# Side-chain changes in a minibinder against integration host factor subunit alpha

The surface covered by the binder was a largely hydrophobic stretch of helices, strands and loops on integration host factor subunit alpha, a DNA-bending protein from Nitrospirota. The binder, 84 residues long, lay against it with two helices. All structures and outcomes here came from computational prediction, and real binding may differ.

Target sequence: MEFFVGSRRNIYMTKVDLIDVLFDNVGLLRNEAEDLVETILQTMKQTLAGGESIKISGFGTFNVRKKRSRRGRNPKTGEDIEITPRVVVTFHPSNGLKSMVE

Starting binder: MSSSDEERERLQRRSNELIIMIVIGKAFFLVYKEWAEQNPEIDEDDVQENINDMRRSIRAQERMLAKVEDELDELDEEDEDEDQ

Structure prediction before any mutation:
């Protein structure tokens, strides 16, 4: 069964697609590719859940920040409302990629 | 020893590094989208902006990989032209 990477205009892909890329192109055994992808995904999930930033050399930095709850005001009624805590993620491309991204 | 062999080895290492970095970037894309879906309070415009930035970075890496693959193909063509 054949799989595509980046069909149409969107780069939606599955975990299996990532495993296949490593297996087909990097010369890893399939179980090595599976382990690598699982490790990458779990590490990234834990990093986002913990609110930590992560830098990937040659790709970029994901800056993860938690913003505190704050009070706001409903502009129509004037009532105080609570703006819930949220996590803000900002991606910064590496310098090597910046000239090609812009 | 051979400068062509050294250049091929260097380009192959760079190709492997770029492929791995592209996989890592795409893994971030998957995890970020999944995480954003589980946090519906996040501003959708902020999510889309981050997605667009990640897509552009992945595309830039894919262009870098294509250049390395072209250079490797050029070296392979040179070897095919030589009698060895």
């Amino acid at each position: 069964m054949e799989f595509f990477v980046g069909s149409r205009r969107n780069i939606y892909m599955t975990k299996v697609d990532l495993i296949d890329v490593l297996f087909d192109n990097v010369g890893l055994l399939r179980n090595e590719a599976e382990d690598l992808v699982e490790t990458i995904l779990q590490t990234m999930k834990q990093t986002l859940a913990g609110g930590e930033s992560i830098k990937i050399s040659g790709f970029g930095t994901f800056n993860v920040r938690k913003k505190r709850s704050r009070r706001g005001r409903n502009p129509k009624t004037g009532e105080d409302i609570e703006i819930t805590p949220r996590v803000v993620v900002t991606f910064h491309p590496s310098n090597g990629l910046k000239s090609m991204v812009e | 020893m051979s400068s062509s062999d050294e250049e091929r080895e260097r380009l192959q290492r760079r190709s492997n590094e770029l492929i791995i970095m592209i996989v890592i970037g795409k893994a971030f894309f998957l995890v970020y989208k999944e995480w954003a879906e589980q946090n519906p309070e996040i501003d959708e415009d902020d999510v889309q902006e981050n997605i667009n930035d990640m897509r552009r970075s992945i595309r830039a890496q894919e262009r870098m990989l294509a250049k390395v693959e072209d250079e490797l193909d050029e070296l392979d063509e040179e070897d095919e032209d030589e009698d060895q």

Every change was made to the binder, and each candidate was compared with its parent, the best design up to that point.

## 1. N50->D + S57->V

N50->D + S57->V, both in helix 2, was predicted to be harmless. D50 lost the asparagine's hydrogen bond to the backbone of target V89 and rested against target F91. V57 kept the serine's contacts with target F59 and F91 and also reached P93 and L97. Added hydrophobic packing may have offset the missing bond. The starting design remained the parent.

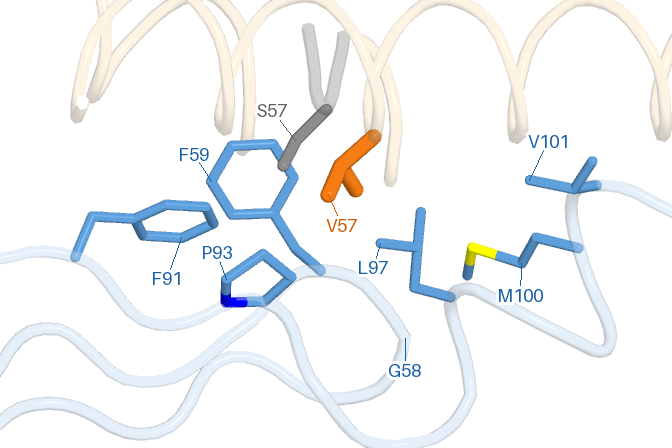
S57->V near target F59, F91, P93 and L97, with the old side chain gray, the new one orange and target residues blue, as in all close-ups. Only one of the repeated predictions is pictured each time, with dashes for its possible hydrogen bonds; only those that persist from model to model count as bonds in the text.

## 2. F28->R + V31->I

A large predicted loss followed F28->R + V31->I, and the pair was discarded. In the parent's helix 1, F28 lay against target M44, I54 and F62, and V31 against L41, M44 and K45. The candidate could not be placed reliably. Putting a charge among nonpolar side chains was the likelier cause, although the bulkier isoleucine may have contributed.

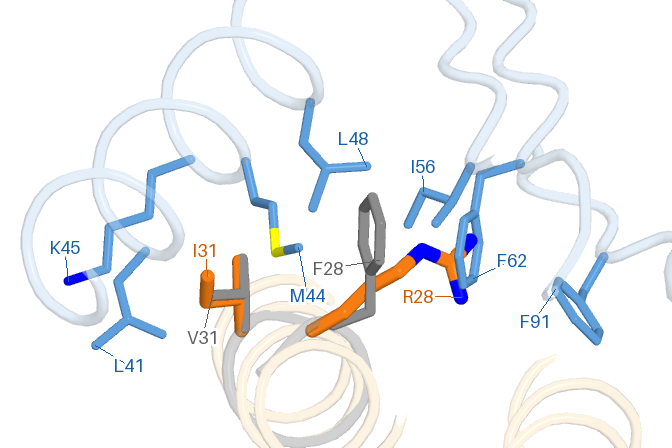
F28->R + V31->I laid onto the parent's pose, with target L41, M44, K45 and F62.

## 3. F29->V + R56->E

F29->V + R56->E was predicted to be harmless, and the parent stayed. In helix 1, the shorter V29 gave up the ring's contact with target I11. In helix 2, E56 only grazed target V101, where arginine had packed. Neither contact seemed essential to this parent.

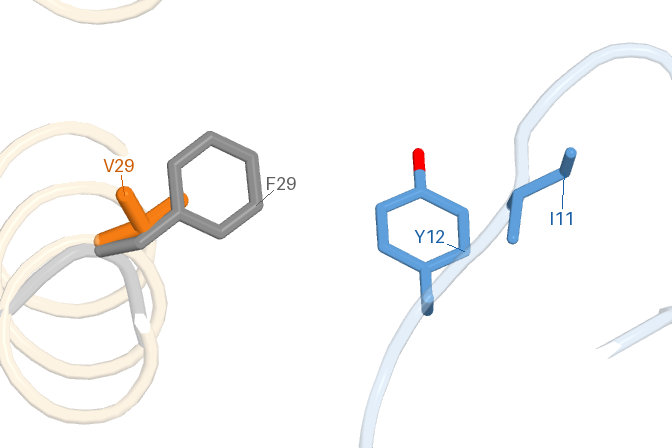
F29->V beside target I11 and Y12.

## 4. I19->V + Q61->D

I19->V + Q61->D was predicted to be harmful and was dropped. Binder I19 had covered target N25 and V26, while Q61 had touched target F59 and hydrogen-bonded to the G58 backbone. No dependable pose emerged. Both replacements were shorter, and aspartate could not donate a hydrogen bond as glutamine could, so either might have been responsible.

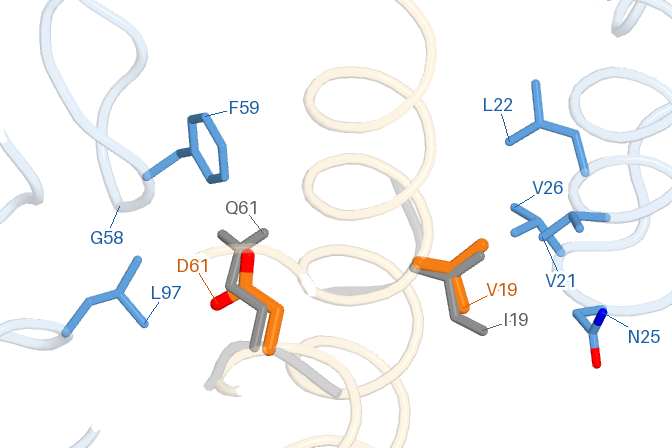
I19->V + Q61->D laid onto the parent's pose, with target N25, V26, G58 and F59.

## 5. V31->L + I58->N

The prediction for V31->L + I58->N was a loss, so neither change was kept. Binder V31 had fitted against the target helix bearing L41, M44 and K45, and I58 against target F59. The candidate's placement was uncertain. Leucine may have been too large for its site, or polar asparagine a poor partner for the aromatic ring.

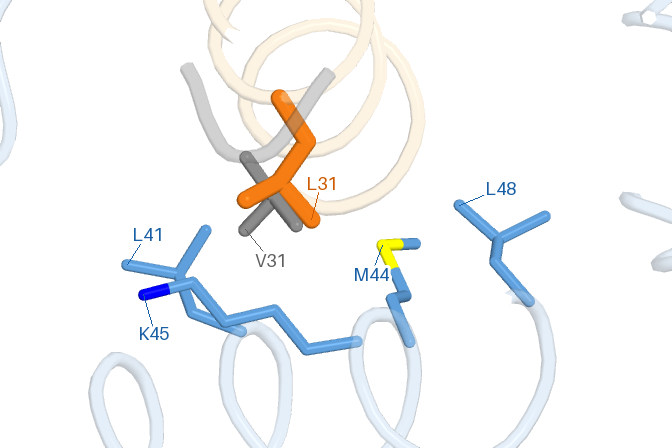
V31->L beside target L41, M44, K45 and L48.

## 6. R14->N + Y32->F

R14->N + Y32->F, both in helix 1, gave a predicted gain and became the parent. Position 14 had no consistent target contact with either residue. At position 32, tyrosine had lain against target V89, whereas phenylalanine met target F62. Binder W35 also gained a hydrogen bond to the target L48 backbone, and binder I42 reached target V87. Removing the hydroxyl plausibly suited these nonpolar surroundings, though the change was not tested alone.

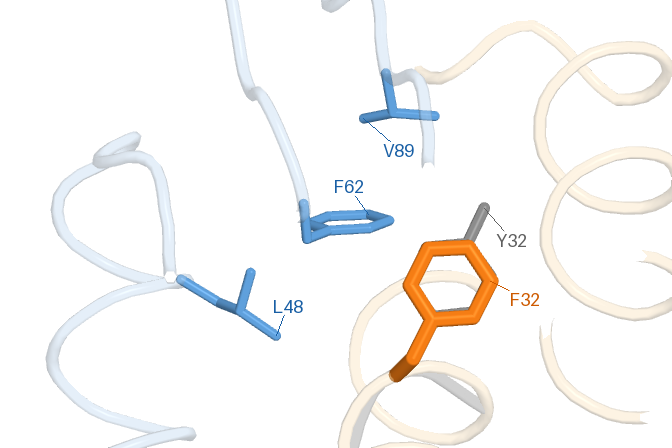
Y32->F among target L48, F62 and V89.

## 7. F32->R + R63->K

F32->R + R63->K was predicted to be very harmful and was rejected. The parent's F32 had packed against target F62, and its R63, in helix 2, had hydrogen-bonded to the target M100 backbone. The model found no reliable arrangement for the candidate. Because lysine preserved the charge at position 63, replacing a ring with a charged group at position 32 was the more probable cause.

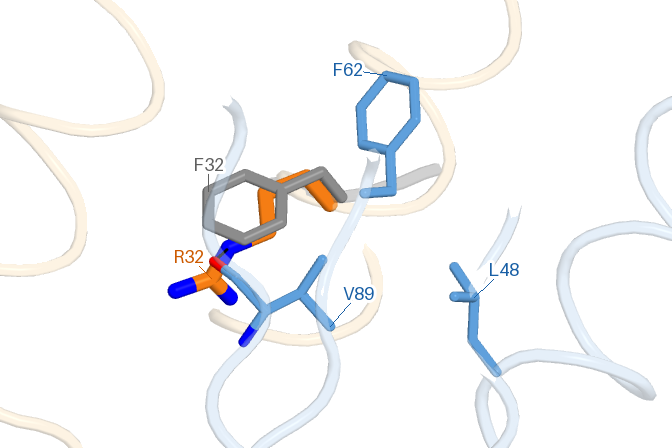
F32->R with target L48, F62 and V89.

## 8. V23->I + E34->D

V23->I + E34->D brought a large predicted loss, leaving the parent in place. In helix 1, V23 had nestled among target L18, V21 and L22, while E34 only brushed target K45. The candidate had no trustworthy pose. One extra carbon may have overfilled a snug site, although aspartate, which favors helices less than glutamate, could also have disturbed the binder.

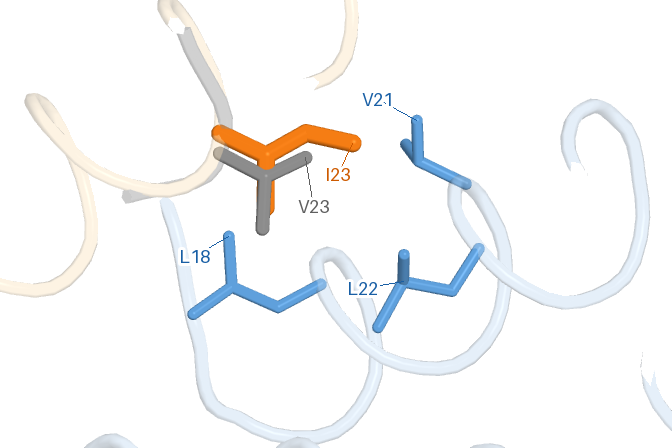
V23->I against target L18, V21 and L22.

## 9. V31->Q + D46->V

V31->Q + D46->V was predicted to be harmful and was not retained. Binder Q31 still touched target L41 and M44 but no longer K45. Position 46, in helix 2, only skimmed the target strand around V89 before and after. The bond from binder R63 to target M100 also disappeared. Isoleucine, leucine and glutamine at position 31 had now each accompanied a loss, suggesting a preference for compact valine, though each came with a second change.

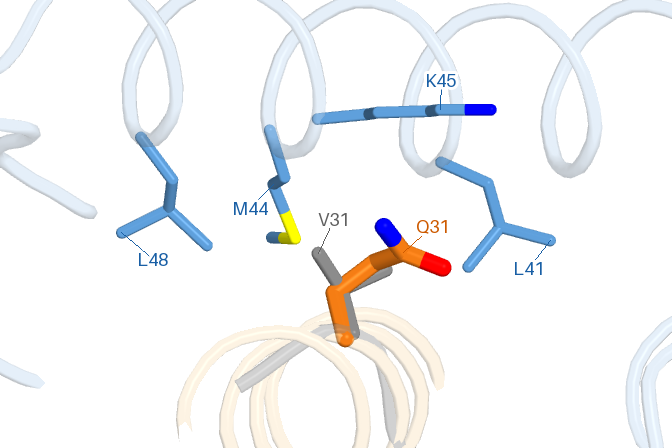
V31->Q beside target L41, M44, K45 and L48.

## 10. F29->L + N50->D

F29->L + N50->D produced a predicted loss and was set aside. Binder L29 lost contact with target I11. The parent's N50 had hydrogen-bonded to the backbones of target V89 and F91, but D50 scarcely touched that strand, and the binder shifted. An amide can both donate and accept bonds along a strand edge, whereas a carboxylate only accepts. Aspartate had been tolerated in candidate 1, so its cost may have depended on the parent or on the accompanying S57->V.

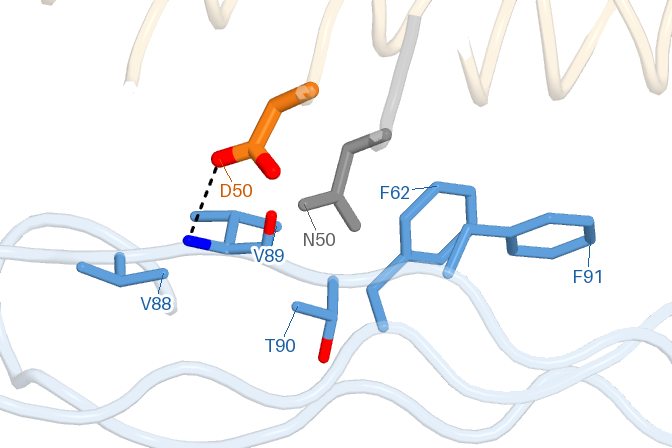
N50->D alongside target F62, V89, T90 and F91.

## 11. F28->V + D46->G

F28->V + D46->G was predicted to be harmful, and the parent was kept. Binder F28 had spanned target M44, L48, I54, I56 and F62, whereas valine reached only M44 and F62. G46 lost the aspartate's faint contacts, and the pose moved. Together with candidate 2, this suggested that position 28 needed bulk as well as hydrophobicity, although glycine may also have loosened helix 2.

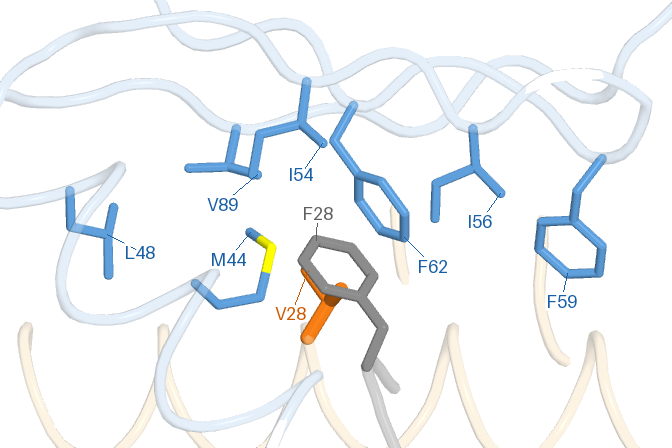
F28->V among target M44, L48, I54, I56 and F62.

## 12. S15->R + I24->Q

A large predicted gain came with S15->R + I24->Q, and both helix 1 changes were carried forward. S15 had made no lasting contact, but the long arginine hydrogen-bonded to target N25. I24 had packed against target I56, whereas glutamine lightly touched I40, M44, I56 and S57. The new bond may have secured this end of the helix. Yet several contacts elsewhere vanished, including binder W35's bond to target L48, so the contacts did not fully explain the size of the gain.

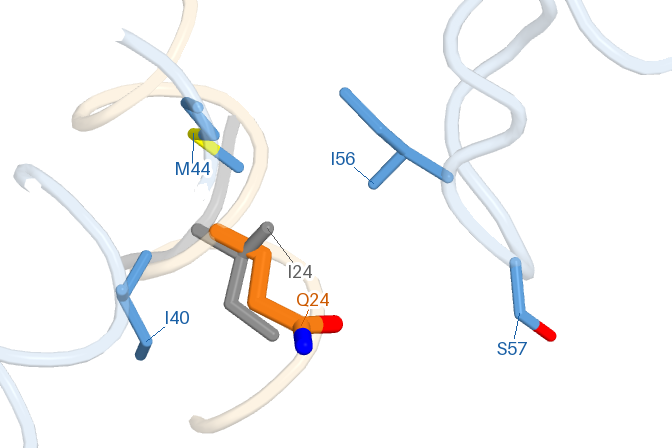
I24->Q near target I40, M44, I56 and S57.

## 13. A27->M + L30->M

A27->M + L30->M, both in helix 1, was predicted to be harmful and was discarded. Alanine had made only light contact, while M27 pressed against target V37, I40, L41 and M44. M30 kept the leucine's contact with target T14 but lost M13, and binder V31 parted from target L41. The larger residue at position 27 may have crowded the facing helices despite touching more of the target.

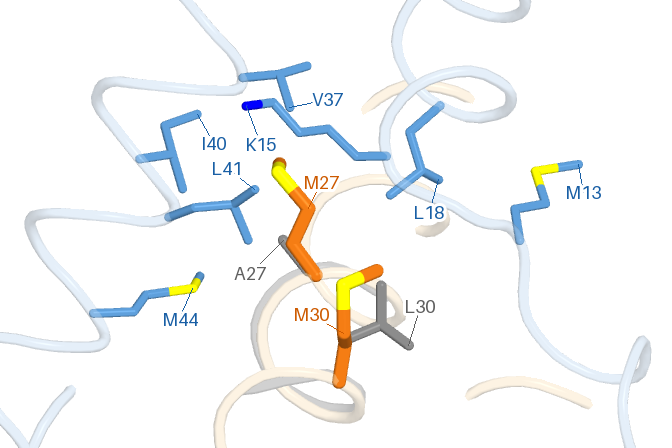
A27->M + L30->M with target M13, V37, I40, L41 and M44.

## 14. M21->Q + K26->V

M21->Q + K26->V, both in helix 1, was predicted to be helpful and became the parent. Binder Q21 lay against target G58, as methionine had. Binder V26 kept the lysine's contacts with target M13 and L18 and added F3 and V5, while binder I22 also met F3. Binder L30 lost its contacts with target M13 and T14. Exchanging a charge for a nonpolar group may have helped the target's N-terminal loop settle on the binder, though the glutamine's share was unknown.

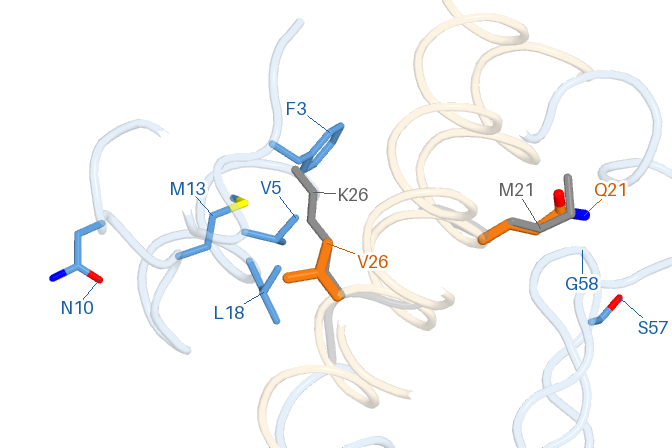
M21->Q + K26->V with target F3, V5, M13, L18 and G58.

## 15. R55->H + V68->I

R55->H + V68->I, both in helix 2, was predicted to be harmless and left the parent unchanged. Arginine had packed against target V5 and hydrogen-bonded to its backbone, whereas histidine lay against target I11. Position 68 made no regular contact in either form. The bond to V5 appeared dispensable, perhaps because this loop offered alternative contacts.

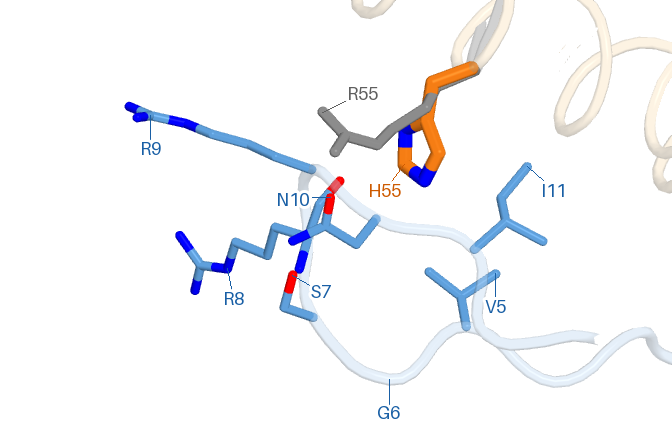
R55->H near target V5, G6, S7 and I11.

## 16. A27->L + E62->D

The outcome of A27->L + E62->D was a predicted loss, and the parent stayed. Binder L27 packed against target L18, V37, I40 and L41, where alanine had made only slight contact. In helix 2, the shorter D62 lost the glutamate's hydrogen bond to the target F3 backbone and touched F4 instead. Crowding at position 27 would fit candidate 13 too, but the missing bond was another possible cause.

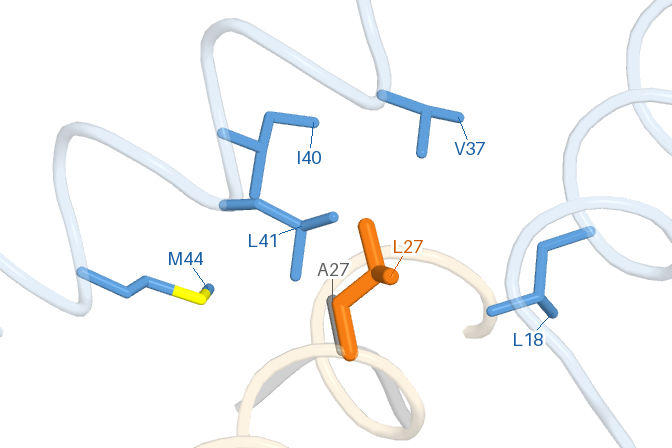
A27->L among target L18, V37, I40, L41 and M44.

## 17. E17->K + I20->V

E17->K + I20->V, both in helix 1, was predicted to be harmless and was not adopted. Position 17 stayed clear of the target with either charge, and binder V20 preserved the isoleucine's contact with target V26. A smaller nonpolar residue apparently sufficed there.

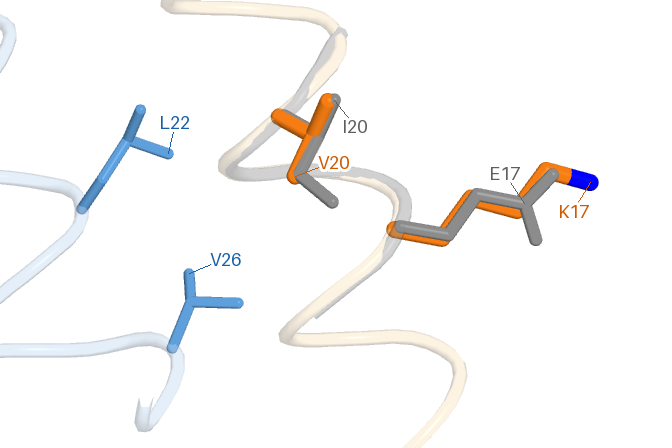
E17->K + I20->V with target L22 and V26.

## The resulting design

Candidate 14 was the best design overall, with a confidently modelled interface and a large predicted gain over the start. It carried R14->N + S15->R + M21->Q + I24->Q + K26->V + Y32->F.

Final binder: MSSSDEERERLQRNRNELIIQIVQGVAFFLVFKEWAEQNPEIDEDDVQENINDMRRSIRAQERMLAKVEDELDELDEEDEDEDQ

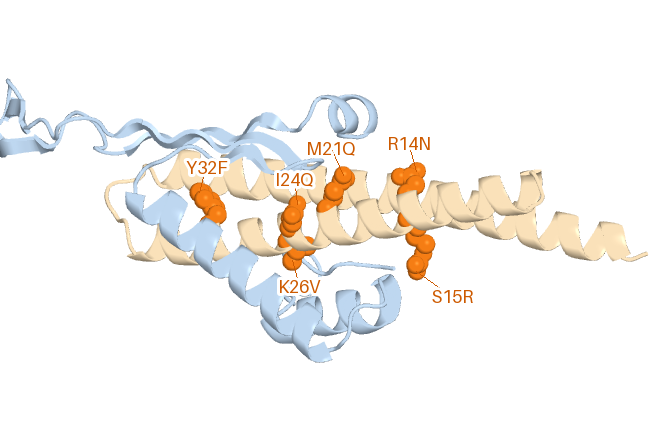
The final complex, with the target pale blue, the binder pale orange and the side chains that differ from the start as orange spheres.

## What the target favored

The predictions favored a hydrophobic center on binder helix 1. F28 and F32 met target F62 and its surroundings, and W35, never varied, lay alongside. Smaller side chains suited the positions facing the target's helices: valine at 23 and 31, and alanine at 27. Valine at binder position 26 served the nonpolar patch at target F3, V5, M13 and L18.

Around this center, the favored design placed hydrogen-bonding residues: R15 at target N25, and N50, Q61, E62 and R63 at the target backbone. Binder I19 and I58 added nonpolar packing, while positions 17, 20, 55, 56 and 68 tolerated the replacements tried.

Since changes always came in pairs, these preferences remained inferences. The predictions argued against charge at binder positions 28 and 32, a small residue at 28, and extra bulk at 23, 27 or 31. They also advised caution in replacing the hydrogen-bonding residues at 50, 61 and 62 with aspartate.